The target is cytochrome c oxidase assembly factor 6 homolog from Bursaphelenchus.

Target sequence: MSSEVPETSLKTNRKECYRARDEYLNCMDENEGDEKKCRALMVQFKSKCPASWVPHFIRKHEFGKYKNKLVEEGVLSADEKYMGTKKV

Starting antibody Fv, numbered sequentially along the heavy chain (HC) and light chain (LC): VH: QVQLVESGGGVVQPGRSLRLSCAASGFTFDDYDMHWVRQAPGKGLEWVALIMADFGVKYYADSVKGRFTISRDNSKNTVYLQVNTLRAEDTALYYCARELKGSGGVTTDAMDYWGQGTLVTVSS VL: QSVLTQPPSVSAAPGQMVTISCSGSSSNLAKSDFSWYQHLPGTAPKLLIYDNNKRPSGIPDRFSGSKSGTSVTLGITGLQTGDEADYYCGTWDSSKDTGVFGGGTKLTVL

Predicted complex (target, then binder):
């Protein structure tokens, strides 16, 4: 039995979810976590992605940035590098 | 050096099952979406299945829905394809392939490393 | 159904250039990103182009890709006998949530 986005078939493909995610995460990074400046992008992120994916991607981004610091310090190898977000 | 090694193919009668395996090495397996692609004799490439790195979300070609199951075991760096209720048209060389990462974890839908394949022959 | 149509074969002489087309039957392909693969008999397929026109590391610049509407094109210049292979375009069909490949094009280098 395949896993799929259940009952929310009105949502677009996963690539549109990822674009909305990256726009939000970029905004938050650029504005030092000021949620007020990124509110409209959070609305888009929530509308394009399954609800459970939103907090997961936020946590993954924060952990990925931490992993990248460890790569820069030589603690992790370069192939562990988190690729970050797509810049617009 | 990225390496993908498929196994588990063989000659089987129609209606039987096989489990194909793909052992991965040389990269952080947990972070990559993984595909199965097959090629029947004298035919082109046919996409079969995808399992995402996140959430274990799975996608299948219409030709295999309900019969094939893709899965992964990140502790073993292995992706599997359970192929059930085999038919003559399932005879093919089955490849596993890694999806090339795009910026920000965006899918490219492109497969940058492939194994050499494992042959499944369905013969009555 | 998103069917990717490729010519069954193309040919050209060593040193010349060739293009291989791939046309989608669905209008949603105008927003899709395409990849190209080289498949030499007896070997694993090899990625040549992703995101319509990008080359992975190790692919020489005599391989190029382009997209116009729902049609994509692989260009190969400076043909070599080692380029004789099958070539496939591929994309993701977002309406069906499946991958799809073209039927393949056999390149013969005369």
């Amino acid at each position: 039995m395949s896993s799929e986005v259940p009952e929310t078939s009105l949502k677009t493909n996963r690539k549109e979810c990822y674009r909305a995610r990256d726009e939000y995460l970029n905004c938050m990074d650029e504005n030092e976590g000021d949620e007020k400046k990124c509110r409209a992008l959070m609305v888009q992120f929530k509308s394009k992605c399954p609800a459970s994916w939103v907090p997961h991607f936020i946590r993954k981004h924060e952990f990925g940035k931490y992993k990248n610091k460890l790569v820069e310090e030589g603690v992790l190898s370069a192939d562990e590098k988190y690729m970050g977000t797509k810049k617009v | 050096q990225v390496q993908l090694v498929e196994s588990g193919g063989g000659v089987v009668q129609p209606g039987r099952s096989l489990r194909l395996s793909c052992a991965a090495s040389g990269f952080t397996f947990d972070d990559y979406d993984m595909h199965w692609v097959r090629q029947a004799p004298g035919k082109g490439l046919e996409w079969v299945a995808l399992i995402m790195a996140d959430f274990g979300v799975k996608y299948y070609a219409d030709s295999v829905k309900g019969r094939f199951t893709i899965s992964r075991d990140n502790s073993k760096n292995t992706v599997y394809l359970q192929v059930n209720t085999l038919r003559a048209e399932d005879t093919a060389l089955y490849y596993c392939a890694r999806e090339l990462k795009g910026s920000g974890g965006v899918t490219t839908d492109a497969m940058d490393y492939w194994g050499q394949g494992t042959l499944v022959t369905v013969s009555s | 159904q998103s069917v990717l149509t490729q010519p069954p074969s193309v040919s050209a002489a060593p040193g010349q250039m060739v293009t291989i087309s791939c046309s989608g039957s669905s209008s949603n392909l105008a927003k899709s990103d395409f990849s190209w693969y080289q498949h030499l008999p007896g070997t694993a397929p090899k990625l040549l182009i992703y995101d319509n026109n990008k080359r992975p590391s190790g692919i020489p610049d005599r391989f190029s890709g382009s997209k116009s509407g729902t049609s994509v094109t692989l260009g190969i210049t400076g043909l070599q006998t080692g380029d004789e292979a099958d070539y496939y375009c591929g994309t993701w069909d977002s309406s069906k949530d499946t991958g799809v490949f073209g039927g393949g094009t056999k390149l013969t280098v005369l």

All structures and effects on binding here are computed rather than measured, with each outcome reflecting how favorably a predicted interface is judged.

## Step 1: LC D33S

LC D33S, in CDR-L1, is predicted to destabilize the complex relative to the starting design. LC Asp33 forms a salt bridge with target Lys15, which a neutral serine cannot reproduce. The variant has no reliable binding pose, so the lost charge pairing is only a likely explanation.

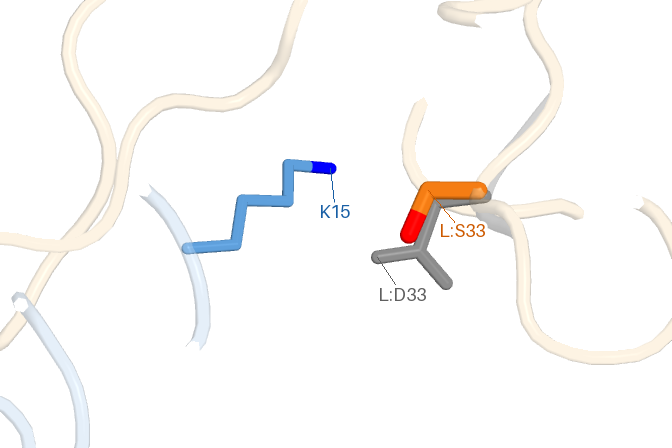
LC D33S overlaid on the earlier pose near target Lys15, with the old side chain in gray, the new one in orange and the target residue in blue. These views use one predicted model apiece and draw its polar contacts as dashes; the text goes by what most predictions agree on, which may be fewer bonds.

## Step 2: LC S94D

With LC S94D in CDR-L3, predicted stability is essentially unchanged. The serine only grazes target Asn13, while the aspartate rests against it, and HC Val57 gains contact with target Trp53. The new carboxylate also lies near target Glu16, where repulsion may cancel those gains. The starting design is retained.

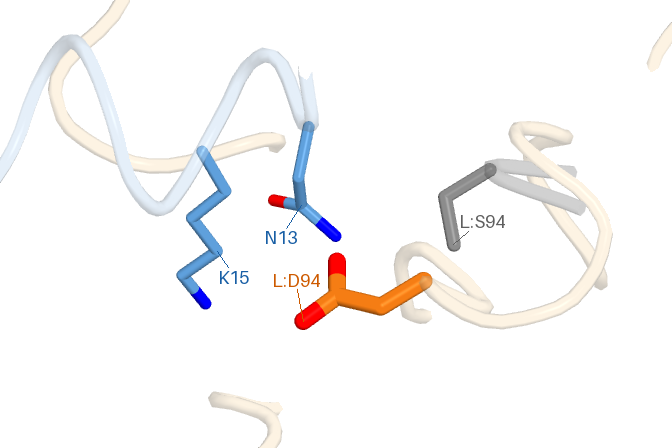
LC S94D with target Asn13 and Lys15.

## Step 3: HC G104Q/T107Y

The CDR-H3 pair HC G104Q/T107Y is predicted to stabilize the complex. The HC Gly104 backbone hydrogen-bonds to target Arg21 and Gly84, whereas glutamine finds no lasting partner. HC Thr107 lies against target Arg14 and Tyr18; the larger tyrosine instead meets Lys15 and Arg19 and hydrogen-bonds to Asp22. An aromatic ring plausibly suits the long aliphatic stems of these basic residues.

The binder shifts, adding a salt bridge from HC Asp31 to target Lys60 and hydrogen bonds from HC Asp33 to target Tyr18 and HC Thr28 to the target Lys81 backbone. LC Trp92 leaves target Arg14. Neither substitution can be credited alone here, and both are carried forward.

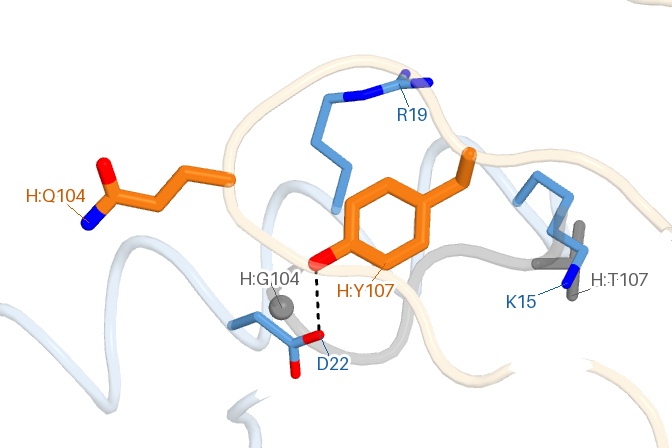
HC G104Q/T107Y with target Lys15, Arg19 and Asp22, the old binder overlaid on the new pose.

## Step 4: HC Y59K

HC Y59K, in CDR-H2, is predicted to destabilize the complex compared with the best design so far. HC Tyr59 sits against target Arg14. Lysine removes the ring and would bring a positive charge toward the arginine. Either could hurt, but the variant cannot be placed with confidence, and it is dropped.

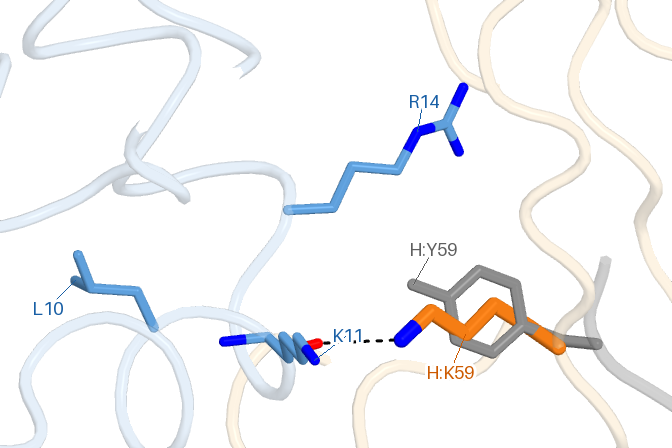
HC Y59K with target Leu10, Lys11 and Arg14.

## Step 5: HC D33W/F55D, LC D97N

Together, HC D33W/F55D and LC D97N are predicted to destabilize the complex severely. HC Asp33 in CDR-H1 pairs with target Arg14 and hydrogen-bonds to Tyr18, while HC Phe55 in CDR-H2 nestles against target Trp53, His56 and Phe57. LC Asp97 in CDR-L3 has no regular contact. No dependable pose emerges, but removing the arginine's charge partner and offering a carboxylate to an aromatic patch are both plausible costs.

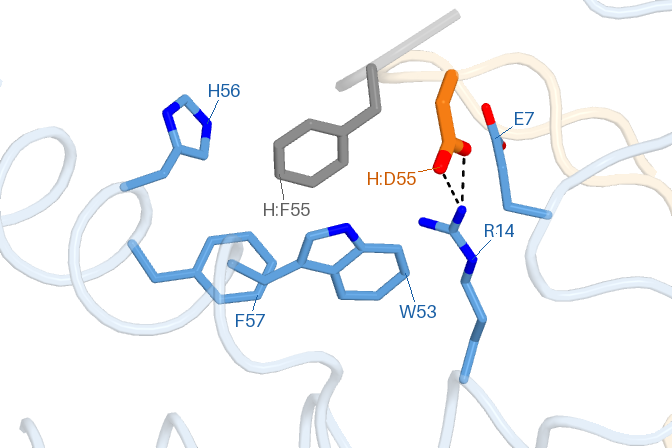
HC F55D with target Glu7, Arg14, Trp53, His56 and Phe57.

## Step 6: HC G105D, LC S32D/S94E

Combining HC G105D with LC S32D/S94E is predicted to stabilize the complex. Neither LC serine engages the target consistently. Now LC Asp32 in CDR-L1 forms a salt bridge with target Lys15, and LC Glu94 contacts that lysine and hydrogen-bonds to target Asn13, despite the nearby charge of Glu16. In CDR-H3, HC position 105 trades a backbone hydrogen bond to target Arg19 for contact with Gly84.

As the pose adjusts, HC Tyr107 leaves target Arg19 and gains a backbone hydrogen bond to Asp22. Better charge matching around Lys15 may explain the gain, though no substitution is isolated. This becomes the best design so far.

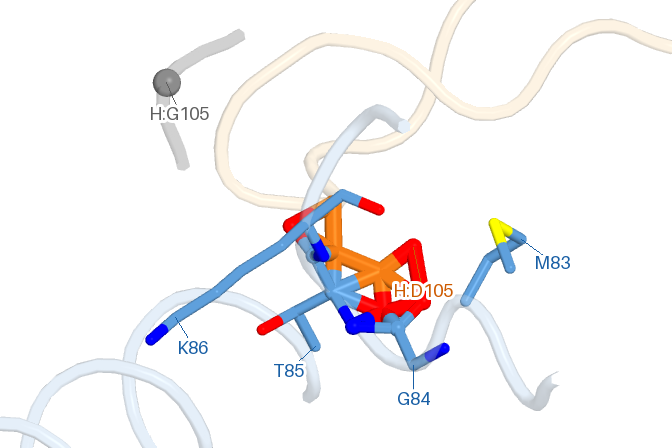
HC G105D with target Met83, Gly84, Thr85 and Lys86, the old binder overlaid on the new pose.

## Step 7: HC Y59F, LC D32E

A large destabilization is predicted for HC Y59F with LC D32E. Phenylalanine keeps the ring that lies against target Arg14 but lacks the hydroxyl, and glutamate keeps the charge that pairs with target Lys15 but adds a methylene. The hydroxyl, the acid's reach or both may matter; without a trustworthy pose, the cause stays open.

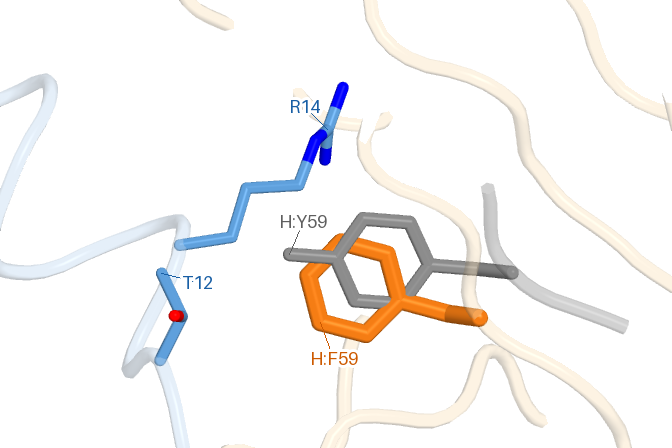
HC Y59F with target Thr12 and Arg14.

## Step 8: HC Y107I, LC D33Y

HC Y107I with LC D33Y is predicted to destabilize the complex strongly. In the best design so far, HC Tyr107 hydrogen-bonds to target Arg14 and lies against Lys15 and Tyr18, while LC Asp33 pairs with target Arg19. Isoleucine offers neither ring nor hydroxyl, and tyrosine cannot replace the acid's charge. These losses are inferred from chemistry, since the variant's placement is uncertain.

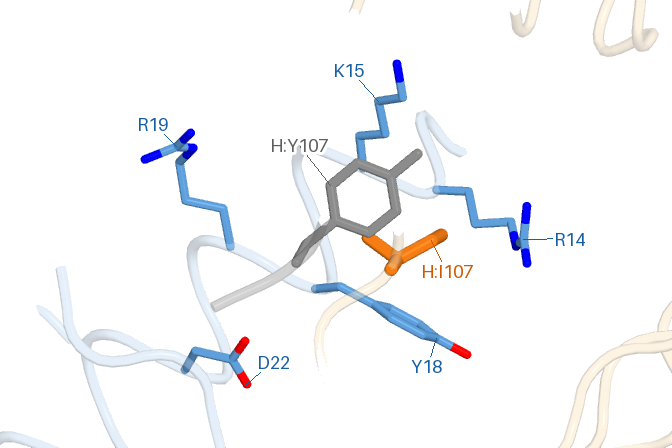
HC Y107I with target Arg14, Lys15, Tyr18, Arg19 and Asp22.

## Step 9: HC Y59S, LC D32N

For HC Y59S with LC D32N, the prediction is a much less stable complex. Serine is probably too short to cover target Arg14 as HC Tyr59 does. Asparagine matches LC Asp32 in size but cannot form its salt bridge to target Lys15. The variant settles into no clear pose, and the effects cannot be separated.

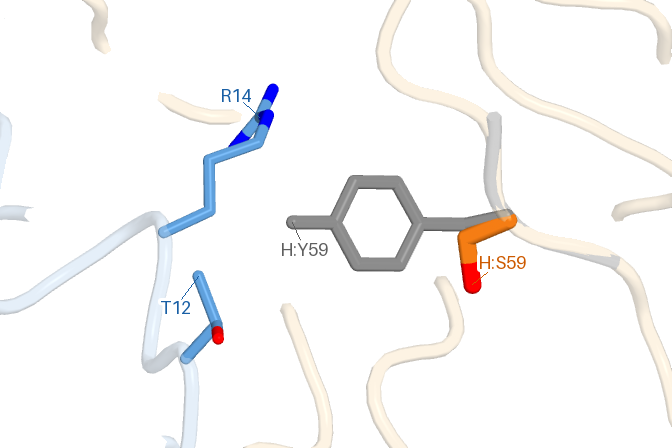
HC Y59S overlaid on the earlier pose, with target Thr12 and Arg14.

## Step 10: HC L50F

On its own, HC L50F in CDR-H2 is predicted to destabilize the complex greatly. Both leucine and phenylalanine touch target Arg14, but the binder moves. Packing is lost between HC Tyr59 and target Arg14, HC Asp33 and target Tyr18, and HC Asp54 and target Phe57. Although HC Asp109 gains a salt bridge to the arginine, the bulkier ring appears to crowd a closely fitted site.

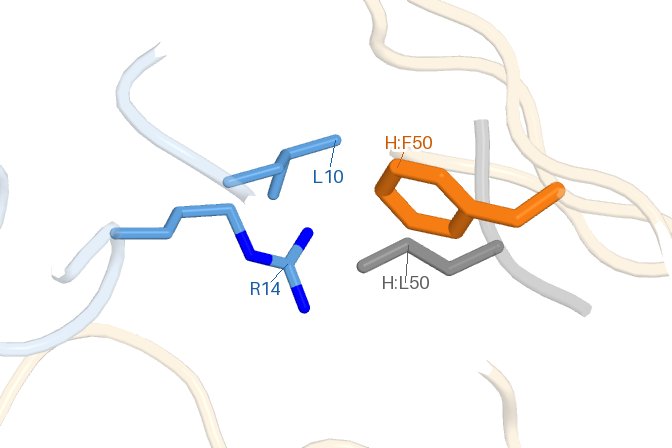
HC L50F with target Leu10 and Arg14.

## Step 11: HC D54Y/V106D/Y107K

HC D54Y/V106D/Y107K is predicted to destabilize the complex sharply, and the binder adopts a different pose. In CDR-H2, HC Asp54 hydrogen-bonds to target His56 and pairs with Lys60; tyrosine keeps only packing against His56. HC Asp106 reaches target Tyr18 and forms a salt bridge with Arg21, where valine had only marginal contacts. HC Lys107, however, replaces a hydrogen bond to target Arg14 with a nearby like charge. The losses at 54 and 107 probably outweigh the new pairing.

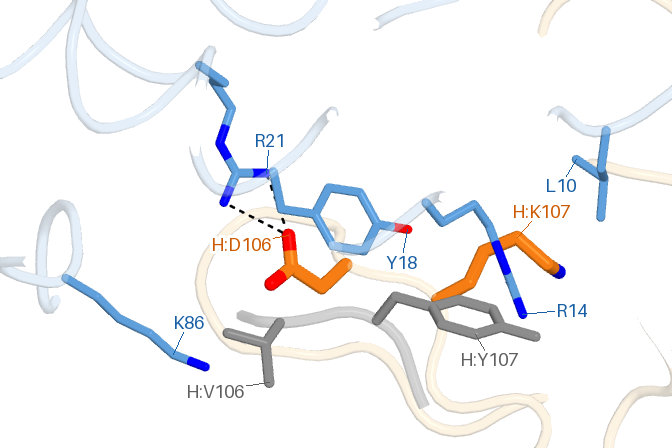
HC V106D/Y107K with target Leu10, Arg14, Tyr18, Arg21 and Lys86, the old binder overlaid on the new pose.

## Step 12: HC K58S

The CDR-H2 substitution HC K58S is predicted to stabilize the complex. Neither residue makes a persistent target contact. Elsewhere, LC Glu94 gains a backbone hydrogen bond to target Asn13, while HC Thr28, Asp54 and Asp105 lose contact with target Asp79, Phe57 and Gly84, respectively. These contacts do not explain the gain, though less positive charge facing a basic surface might contribute. The serine is carried forward.

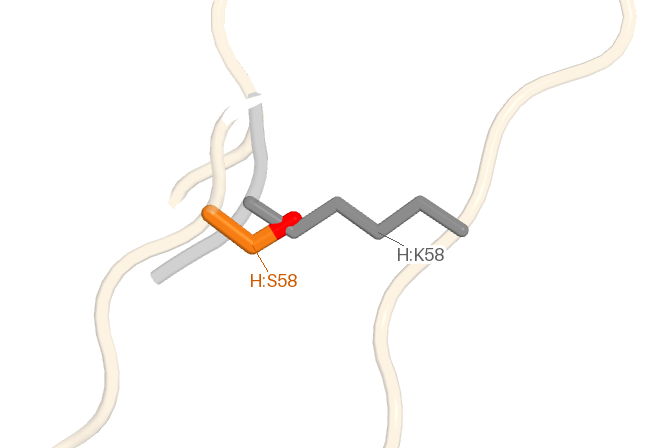
HC K58S, with no target residue near enough to draw.

## Step 13: HC Q104L/V106H, LC D32S

Adding HC Q104L/V106H and LC D32S is predicted to destabilize the complex substantially. HC Leu104 rests on target Thr85, which glutamine only brushes, but HC His106 loosens valine's contact with target Asp22. LC Ser32 gives up the aspartate's salt bridges, which by now reach target Lys15 and Arg19, and this is perhaps the main cost. The shifted binder also loses backbone hydrogen bonds from LC Lys31 to target Arg19 and LC Trp92 to target Lys15.

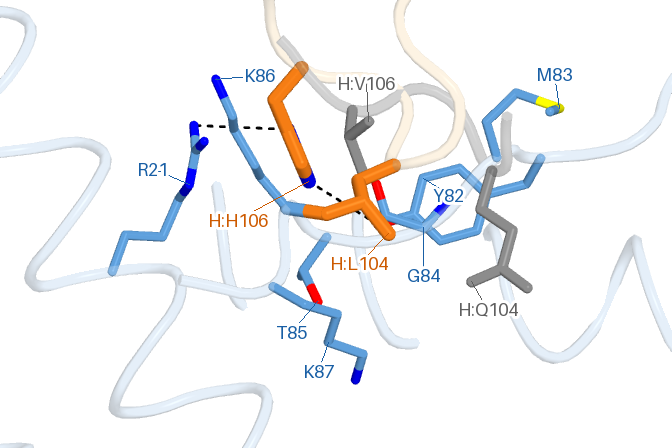
HC Q104L/V106H with target Arg21 and Tyr82 through Lys87, the old binder overlaid on the new pose.

## Step 14: HC Y59N/D109E, LC S57G

HC Y59N/D109E with LC S57G brings a large predicted destabilization. HC Glu109 in CDR-H3 preserves the salt bridge to target Lys15, and LC position 57 in CDR-L2 remains unengaged. HC Asn59 loses the tyrosine's contact with target Arg14, making it the likeliest contributor. The pose also moves, and the backbone hydrogen bonds from LC Lys31 and Trp92 disappear.

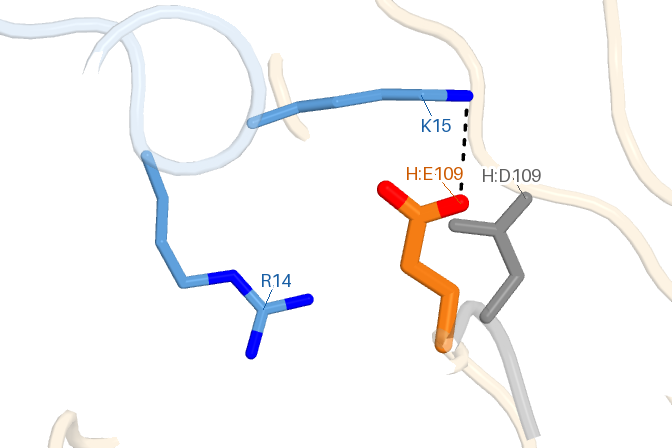
HC D109E with target Arg14 and Lys15, the old binder overlaid on the new pose.

## Step 15: HC D54E/Q104T

HC D54E/Q104T is predicted to destabilize the complex by a wide margin. HC Glu54 retains the hydrogen bond to target His56 and salt bridge to Lys60, and HC Thr104 trades glancing contacts for packing against target Lys86. Local contacts therefore explain little. The longer acid may displace the binder, which shifts and loses the LC Trp92 backbone bond to target Lys15.

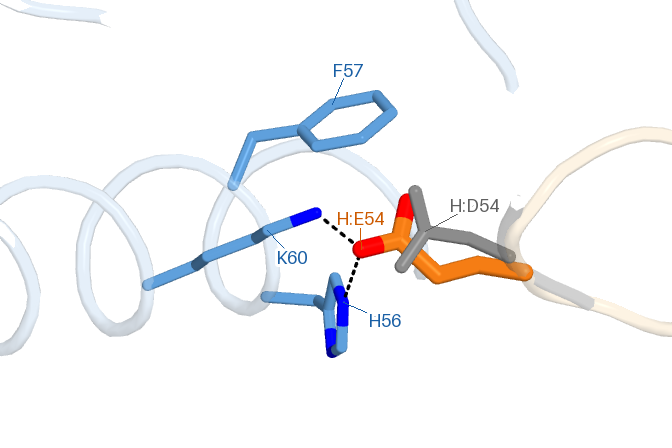
HC D54E with target His56, Phe57 and Lys60.

## Step 16: HC Y107T

Restoring the original threonine with HC Y107T is predicted to destabilize the complex. Tyrosine engages target Arg14, Lys15, Tyr18 and Asp22, whereas threonine holds none of them, and the LC Lys31 and Trp92 backbone bonds are lost too. This isolates the tyrosine's value in the current design, probably owing to its reach and flat packing surface.

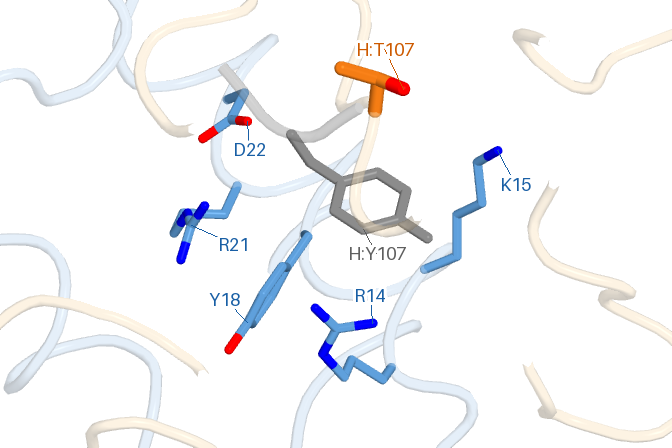
HC Y107T with target Arg14, Lys15, Tyr18, Arg21 and Asp22.

## Step 17: HC G102N

In CDR-H3, HC G102N is predicted to destabilize the complex strongly. Neither residue has a stable target contact, yet the binder shifts and LC Lys31 and Trp92 lose their backbone bonds. The effect seems indirect: glycine may allow a loop shape that a side chain disturbs. The substitution is not kept.

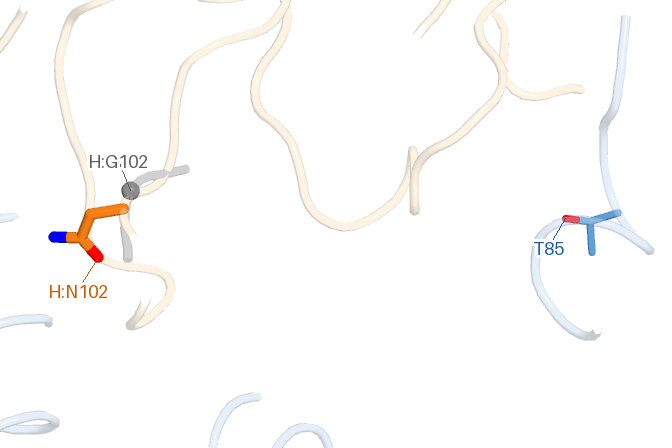
HC G102N with target Thr85.

## Final design and what the target favors

The best design overall comes from step 12 and carries HC K58S/G104Q/G105D/T107Y and LC S32D/S94E. Its complex is predicted to be far more stable than the starting one, with moderate confidence in the modelled interface.

Final sequences: VH: QVQLVESGGGVVQPGRSLRLSCAASGFTFDDYDMHWVRQAPGKGLEWVALIMADFGVSYYADSVKGRFTISRDNSKNTVYLQVNTLRAEDTALYYCARELKGSQDVYTDAMDYWGQGTLVTVSS VL: QSVLTQPPSVSAAPGQMVTISCSGSSSNLAKDDFSWYQHLPGTAPKLLIYDNNKRPSGIPDRFSGSKSGTSVTLGITGLQTGDEADYYCGTWDESKDTGVFGGGTKLTVL

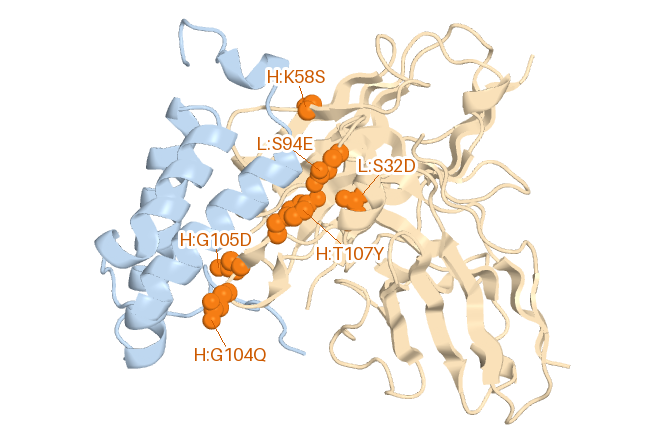
The final complex, with the target in pale blue, the binder in pale orange and side chains that differ from the start as orange spheres.

The predictions favor a binder that surrounds the target's basic helical face with acids and fitted packing groups. Target Arg14 takes salt bridges from HC Asp33 and Glu99 and packing from HC Leu50, Met52 and Tyr59. Target Lys15 pairs with HC Asp109 and LC Asp32, and target Arg19 with LC Asp32 and Glu94. Tyrosine at HC 107 spans this face, while backbone hydrogen bonds from LC Lys31 and Trp92 accompany the preferred pose. At the target's aromatic patch of Trp53, His56 and Phe57, the favored partner is a ring at HC 55, with aspartate at HC 54 reaching His56 and Lys60.

The predictions disfavor extra bulk at HC 50, lysine at HC 59, threonine at HC 107 and asparagine in place of HC Gly102. Every variant that removes an interface acid or replaces HC Tyr59 fares worse, although most carry other substitutions too. With the same caveat, lengthening an interface aspartate to glutamate is best avoided: this target appears to need the position of each charge matched as well as its sign.